# Substitutions in a minibinder against a Thermoplasmata Ig-like domain protein

The binder covered a largely hydrophobic stretch of strands and an adjoining loop, bordered by basic side chains, on a bacterial Ig-like domain-containing protein from Thermoplasmata. All structures and outcomes described here were predicted by a model, and none came from an experiment.

Target sequence, possibly a single domain of the protein: MIGIDDLPPSVKIISPKNGIYVKGKRIFPATMPIIIGDVTVEAEAKDNDTHITSVAFYFDEKFMKNDSMPPYTWLMNVNETGMHEIKVIAYDVATNSAIDMKKILIISAKK

Starting binder, 63 residues: PAYNPAEYSPISEEELTEVYREMSLDNLRLELRTVYQQEMPEEMRALQVRLLKKVIAEAEAAQ

Here is the predicted structure of the unmutated complex.
């Protein structure tokens, strides 16, 4: 009854994967996600004890989107080239959280 | 993770070359140095190495 959820959730950025993405499609292997144009960022979040409340998406530590319904996704259409970092934070109903982060390379901003 | 062709959309050699041409010289060199850390068929790896070397040479000549 007390301490209903004493385990944190888990979260993982499952897309983009390592590879070159053009217009949201993965076209060739690479050592990291290399992005030309828009890409959908997707997170997988799980909690065995309770329910996932939401997943928050960040770009270079800036809040971008909160998604409360799976699939947890964020259409990334930023205009910043170079090396960047995506962060996701998953929350459960007991306000426990988990974080995942991934470095990406953006070559071209959305046209 | 293992290479899975179903996870990739087709691209021509020319299109891939143009993607590499948009990359900085530092990032091109990083991709070339790490080519064997990626899981892919050897014919694809050979193509990648050839294209990266070509584009690196172009970028160095343009300096």
């Amino acid at each position: 009854m007390i301490g209903i959820d004493d385990l944190p959730p888990s979260v993982k950025i499952i897309s983009p994967k390592n590879g070159i993405y053009v217009k949201g499609k993965r076209i060739f292997p690479a050592t990291m996600p290399i992005i030309i144009g828009d890409v959908t960022v997707e997170a997988e979040a799980k909690d065995n004890d309770t329910h996932i409340t939401s997943v928050a998406f960040y770009f270079d530590e800036k809040f971008m989107k909160n998604d409360s319904m799976p699939p947890y996704t964020w259409l990334m259409n930023v205009n910043e080239t170079g090396m960047h970092e995506i962060k996701v934070i998953a929350y459960d109903v007991a306000t426990n959280s988990a974080i995942d982060m991934k470095k990406i390379l953006i070559i071209s901003a959305k046209k | 993770p293992a290479y899975n062709p179903a996870e990739y959309s087709p691209i021509s050699e020319e299109e891939l070359t143009e993607v590499y041409r948009e990359m900085s010289l530092d990032n091109l060199r990083l991709e070339l140095r790490t080519v064997y850390q990626q899981e892919m068929p050897e014919e694809m790896r050979a193509l990648q190495v050839r294209l990266l070397k070509k584009v690196i040479a172009e970028a160095e000549a343009a300096q």

In the starting model, the binder's N-terminal loop ran alongside target K25 to P29. Binder E7 formed salt bridges with target K17 and R26, while Y8 and the backbone of S9 hydrogen-bonded to R26. The binder's helices and their connecting loops covered target I20, F28 to T31, I34, L105 and I107.

Substitutions always refer to the binder. Each variant was compared with its parent, the best design at that point.

## 1. Y8G/L16M/E22V

With Y8G/L16M/E22V engineered in, the binder was predicted to be a far looser partner than the parent. Binder Y8 had lain along target R26 to P29, L16 had rested on target F28, and E22 had only grazed target I107 and S108. The variant could not be placed reliably, so its contacts were unknown. Glycine removes the aromatic ring and makes a loop more flexible, a plausible cause that was not isolated. The parent was kept.

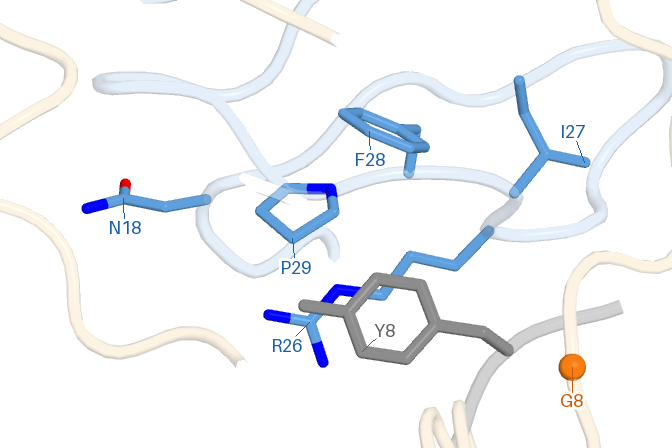
Y8G overlaid on the parent's pose, with the old side chain in gray, the new residue in orange and target N18 and R26 to P29 in blue. Each close-up shows one of several predicted models, with close polar atoms joined by dashes; a bond that most other predictions lack is treated as absent in the text.

## 2. Y8Q/V19M/N27Y

The computed outcome of Y8Q/V19M/N27Y was a greatly destabilized complex, and the parent stayed. Binder V19 had touched target I20 and N27 had touched target L105, but no dependable arrangement emerged for their bulkier replacements. Glutamine at position 8 can hydrogen-bond, yet lacks the flat ring that had covered target R26 to P29. Losing Y8 again accompanied a large decline, although crowding at the other sites could also have contributed.

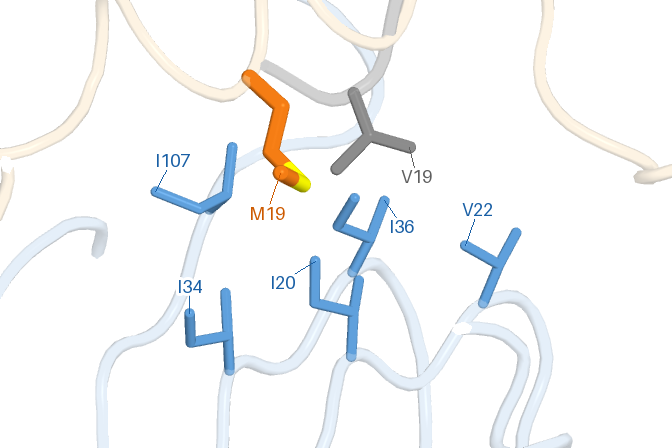
V19M among target I20, V22, I34, I36 and I107.

## 3. E7S/S9T/P10E

For E7S/S9T/P10E, binding was expected to be far weaker than the parent's. Serine could not reproduce the salt bridges from binder E7 to target K17 and R26. Threonine added a branch where the binder's backbone paired with R26, and P10, though hardly touching target I27, may have stiffened the loop. With no trustworthy model of the complex, these explanations could not be separated. The variant was dropped.

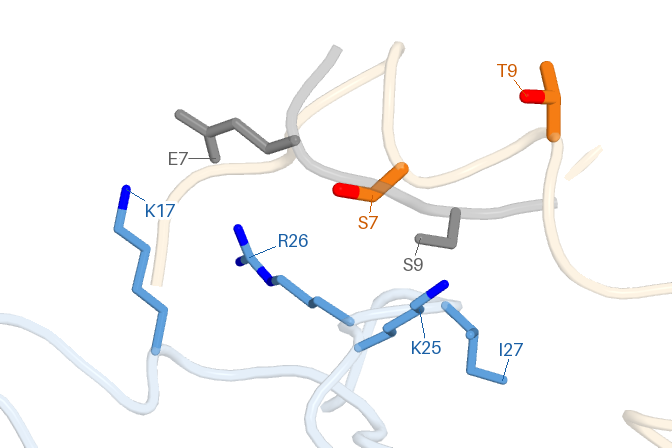
E7S and S9T superimposed on the parent's pose, near target K17 and K25 to I27.

## 4. E22G

Once E22G was made, the binder was predicted to grip the target more tightly than the parent did. E22, at the end of helix 1, had brushed target I107 and S108, whereas glycine brushed only I107. Neighbouring binder M23 gained packing against target L105. Removing a charge beside a hydrophobic patch, or freeing the backbone at the helix end, may have let M23 settle in. E22G was carried forward.

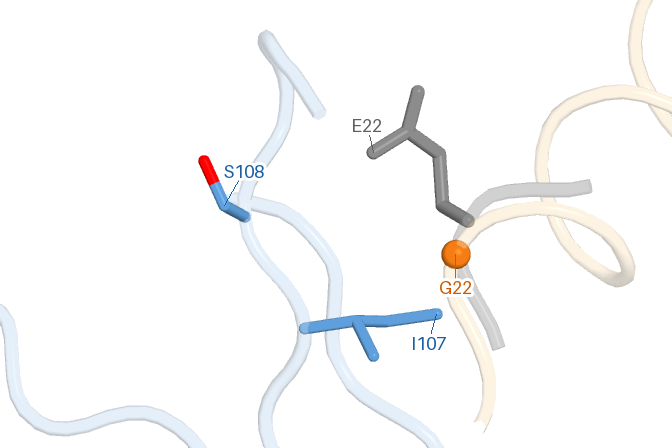
E22G beside target I107 and S108.

## 5. Y8F/S9Y/L16V

Against the target, Y8F/S9Y/L16V performed worse in the predictions than the E22G parent, which was retained. F8 still covered target R26 to P29 but, lacking the hydroxyl, lost the hydrogen bond to R26. Y9 and V16 kept their predecessors' contacts. Elsewhere, binder Y20 left target I20, while binder E31 gained contact with target I34, and binder T34 and Q38 with target T31. The missing hydrogen bond and the smaller side chain against target F28 were both possible costs.

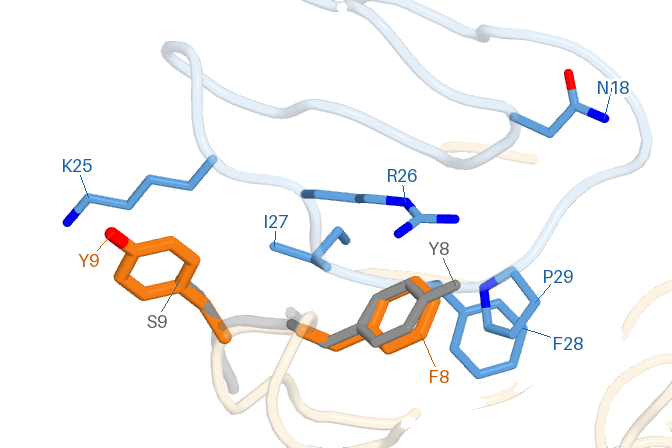
Y8F and S9Y with target N18 and K25 to P29.

## 6. I11L/E31D/Q38R

Building in I11L/E31D/Q38R gave the target a looser predicted partner. The binder shifted, and L11 reached target V22 and K25 as well as I27. D31 lost the hydrogen bonds E31 had made to target T31 and lay against I107. R38 gave up a hydrogen bond to the backbone of target A30 and rested on I20 and I34. Binder E7 also parted from target K17. Exchanging hydrogen bonds for charged groups near isoleucines may have outweighed the new packing. The parent was unchanged.

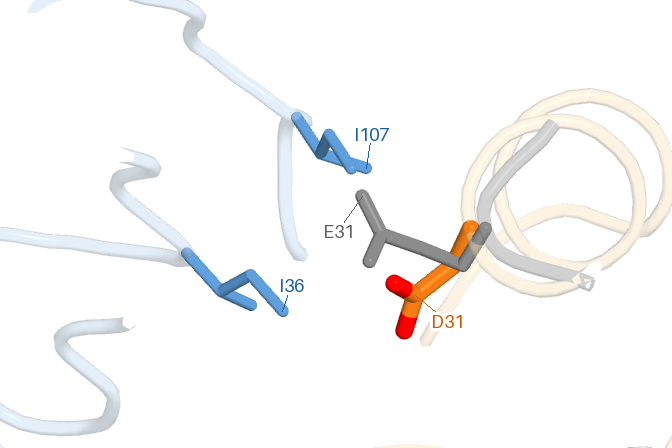
E31D near target I36 and I107, with the old binder laid onto the new pose.

## 7. E7K

E7K strongly destabilized the modelled complex and was discarded. The glutamate had paired with target K17 and R26, and with lysine no credible binding position was found. This single substitution tied the loss to position 7, most likely because attraction to a basic patch had turned into repulsion.

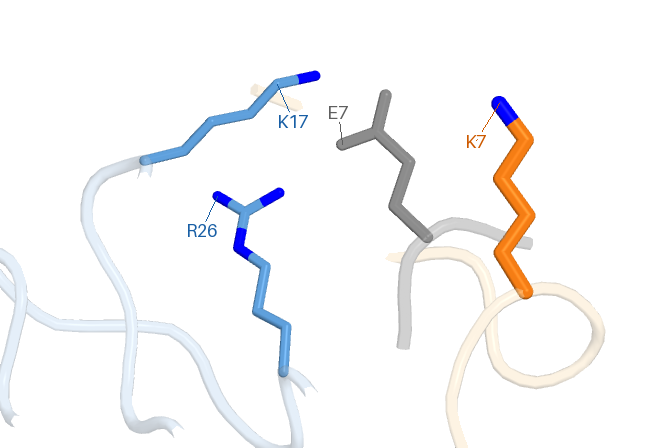
E7K placed on the parent's pose, next to target K17 and R26.

## 8. S9A/E15D/V19I

Expected binding for S9A/E15D/V19I was on par with the parent's, so the parent remained. A9 preserved the backbone hydrogen bond to target R26, which needs no serine hydroxyl. I19 covered target I20 and I36 as valine had, and D15 lost a marginal contact with target V22. Binder E31 also lost a hydrogen bond to target T31, with no evident net cost.

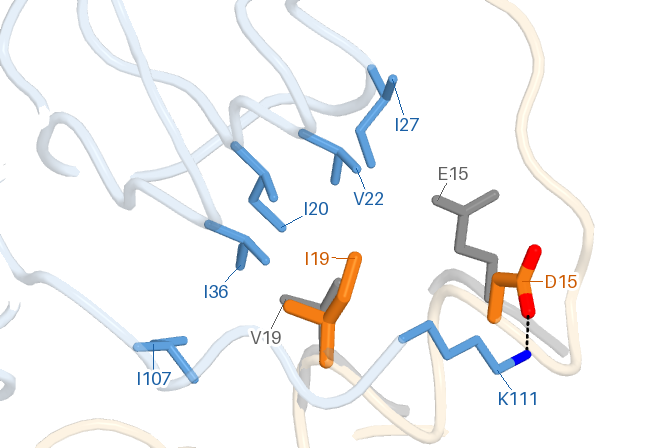
V19I and E15D with target I20, V22, I27, I36, I107 and K111.

## 9. L16V/V19I/M44F

With L16V/V19I/M44F made, the predicted grip was far looser than the parent's. Binder L16 and M44 had both leaned on target F28, and V19 on target I20 and I36. The variant had no well-defined placement. V16 and I19 had each appeared in earlier variants that still docked, which cast suspicion on a rigid phenylalanine replacing flexible methionine beside target F28 and P29. The combination could equally have been responsible, and it was not kept.

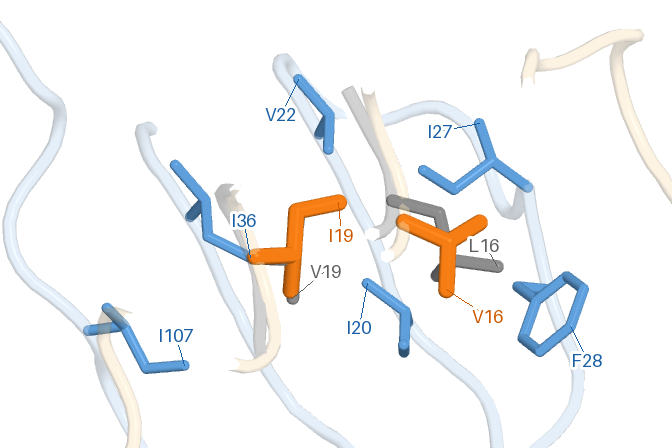
V19I and L16V amid target I20, V22, I27, F28, I36 and I107.

## 10. E7D/S9D/E15I

E7D/S9D/E15I was computed to perform far worse against the target than the parent, and was set aside. D7 kept the negative charge but lost the salt bridges to target K17 and R26, only skimming the latter. D9 retained the backbone pairing with R26, while I15 made no lasting contact. The likeliest reading was that aspartate, one methylene shorter than glutamate, could not reach from position 7.

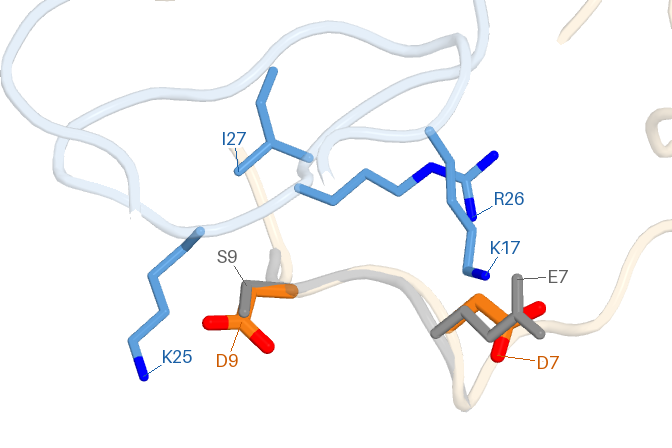
S9D and E7D alongside target K17 and K25 to I27.

## 11. A6G/S9E/M44N

Engineering in A6G/S9E/M44N made the binder a far tighter predicted partner. The local contacts did little to explain this. Position 6 stayed clear of the target, E9 kept serine's contacts with target K25 and R26, and N44 touched target F28 but no longer P29.

The binder as a whole moved, however. Its I11 and L16 gained packing on target V22, and its E15 formed a salt bridge with target K23. Binder V19 left target I20 and I36, and E7 lost target K17 while keeping R26. A more flexible loop, added negative charge near the basic edge or a smaller residue at 44 might have favored this seating. All three substitutions joined E22G in the new parent.

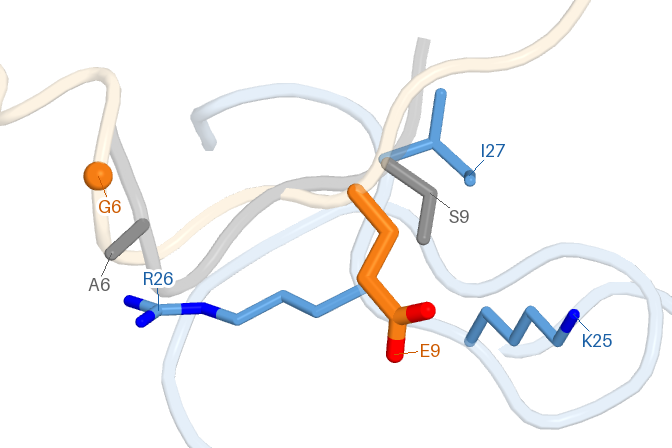
S9E and A6G with target K25, R26 and I27.

## 12. E9R/N27P/E31A

The predicted outcome of E9R/N27P/E31A was a complex about as stable as the new parent's. In the shifted arrangement, binder N27 had hydrogen-bonded to target T81 and the backbone of S108, and proline barely reached either. A31 kept contact with target I107 but lost I36. R9 held the backbone pairing despite its reversed charge. The lost contacts were either dispensable or offset by other effects, and the parent stood.

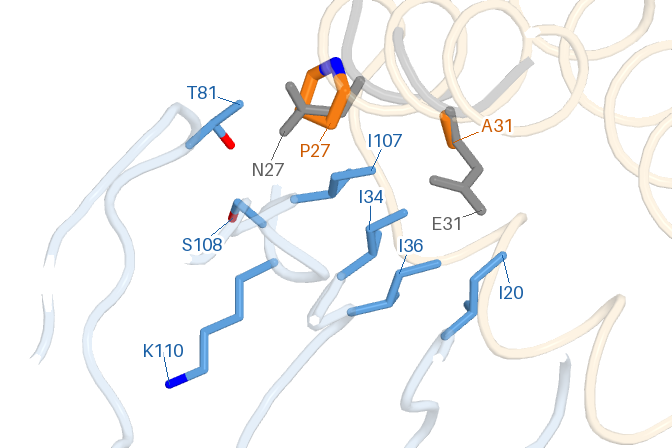
N27P and E31A with target I20, I34, I36, T81, I107, S108 and K110.

## 13. P10S

For P10S, binding was expected to roughly match the parent's. Proline had only grazed target I27, and serine made similarly faint contact with K25 and I27. The loop apparently did not need proline's rigidity in this background. The substitution was not adopted.

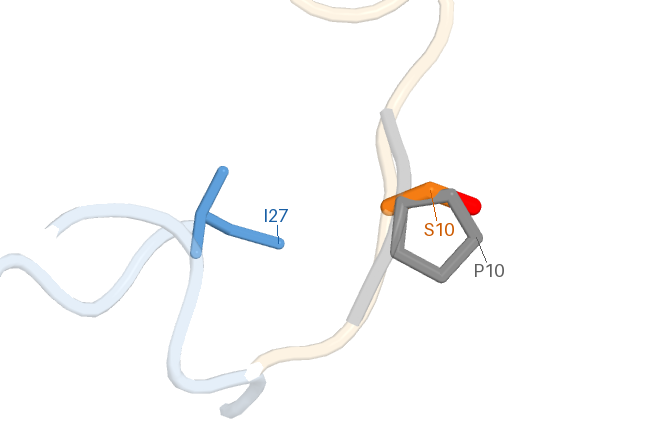
P10S next to target I27.

## 14. E15Q

After E15Q, the modelled binder held the target about as tightly as the parent did. The salt bridge to target K23 disappeared, and glutamine found no steady partner. Exposed ion pairs often contribute little because water competes for both charges, which may have applied here. E15 was retained.

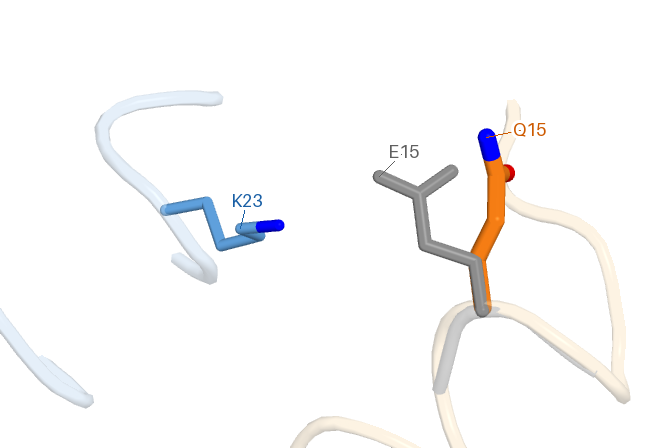
E15Q near target K23.

## 15. L47F

Against the target, L47F performed on par with the parent in the predictions. Both leucine and phenylalanine at this helix 3 position rested against target F28. The aromatic ring reached no new partner, suggesting that leucine already supplied the useful hydrophobic contact. L47 stayed.

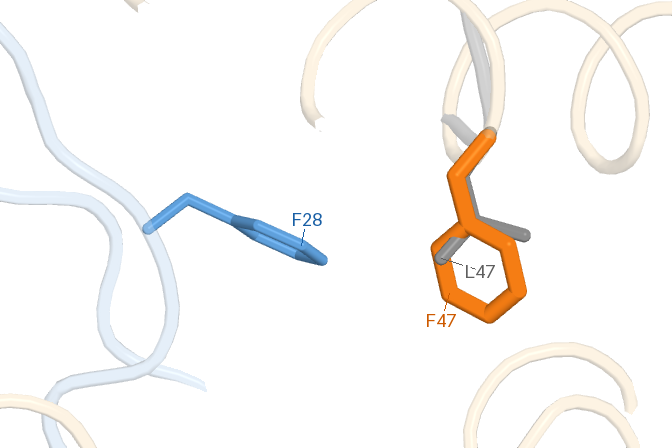
L47F beside target F28.

## 16. E31W

With E31W built in, the binder was predicted to be an essentially unchanged partner. Tryptophan extended the glutamate's contacts with target I36 and I107 to include I20 and I34. Binder E15 gained a salt bridge to target K25, and S24 met target K111. In exchange, binder L16, T34 and Q38 lost packing on target F28, I34 and A30, respectively. The large ring suited the isoleucine patch but seemed to redistribute contact more than add to it. It was not carried forward.

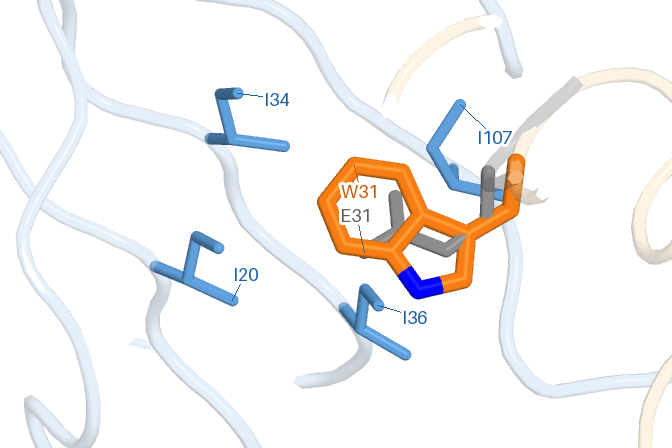
E31W among target I20, I34, I36 and I107.

## 17. N27R/E39Q/Q48R

N27R/E39Q/Q48R severely destabilized the computed complex. In the parent, N27 had engaged target T81, I107 and S108, E39 had touched target T31, and Q48 had lain against target F28. No reliable structure showed what replaced these contacts. Since N27's hydrogen bonds had been lost without net harm in variant 12, the arginines' bulk and positive charge near a lysine-rich surface seemed a likelier cause. The parent was kept.

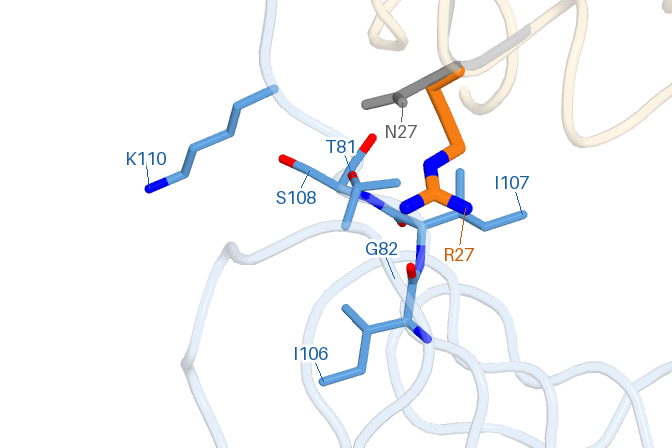
N27R overlaid on the parent's pose, with target T81, G82, I106 to S108 and K110.

## 18. E9D

For E9D, predicted binding was level with the parent's, and E9 stayed. Aspartate kept the packing on target K25 and the backbone hydrogen bond with R26. This fitted a mainly backbone role for position 9 and suggested that D9 had not driven the decline in variant 10, although the parents differed.

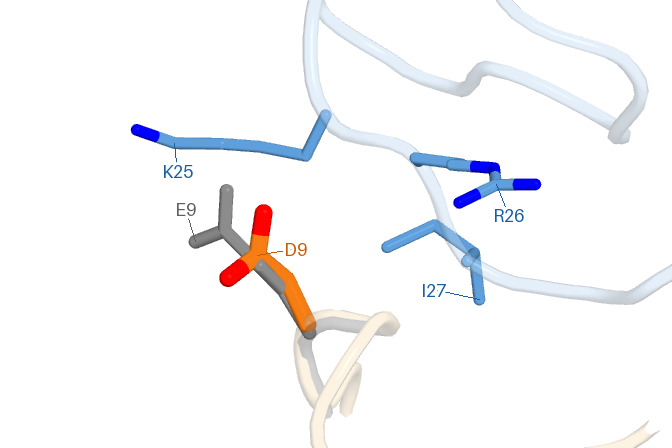
E9D with target K25, R26 and I27.

## The resulting design

The best design was variant 11, carrying A6G/S9E/E22G/M44N relative to the start. It was predicted to bind far better than the starting binder, and its interface was modelled with confidence.

Final sequence: PAYNPGEYEPISEEELTEVYRGMSLDNLRLELRTVYQQEMPEENRALQVRLLKKVIAEAEAAQ

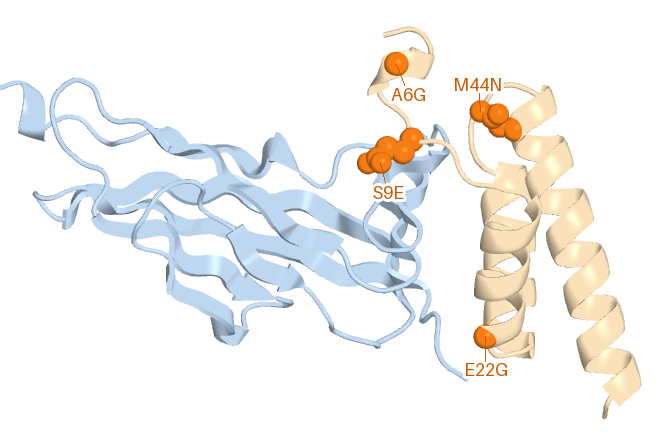
The whole final complex, with the target in pale blue, the binder in pale orange and the side chains changed from the start as orange spheres.

## What this target wants from a binder

The predictions favored a binder loop anchored along target K25 to P29. Position 7 appeared to need glutamate's charge and reach toward target R26, and position 8 a tyrosine, supplying both a ring and a hydrogen bond, although Y8 was never changed alone. Position 9 paired through its backbone and accepted small, acidic or basic side chains.

Beyond the loop, the favored design placed hydrophobic I11, L16 and V19 around target V22, and gathered L16, N44, L47 and Q48 around target F28. Binder Q38 hydrogen-bonded to target T31, while helix 2 covered target I34, I36, L105 and I107. Glycine at 22 improved predicted binding by itself, whereas G6, E9 and N44 were supported only as a set. In the final arrangement, positions 10, 15, 31 and 47 tolerated the replacements tried without gaining from them.

The clearest thing to avoid was a positive charge at position 7. Predicted binding also fell in combinations that shortened E7, replaced Y8 or L16, put phenylalanine at 44, or introduced arginine at 27, 38 or 48.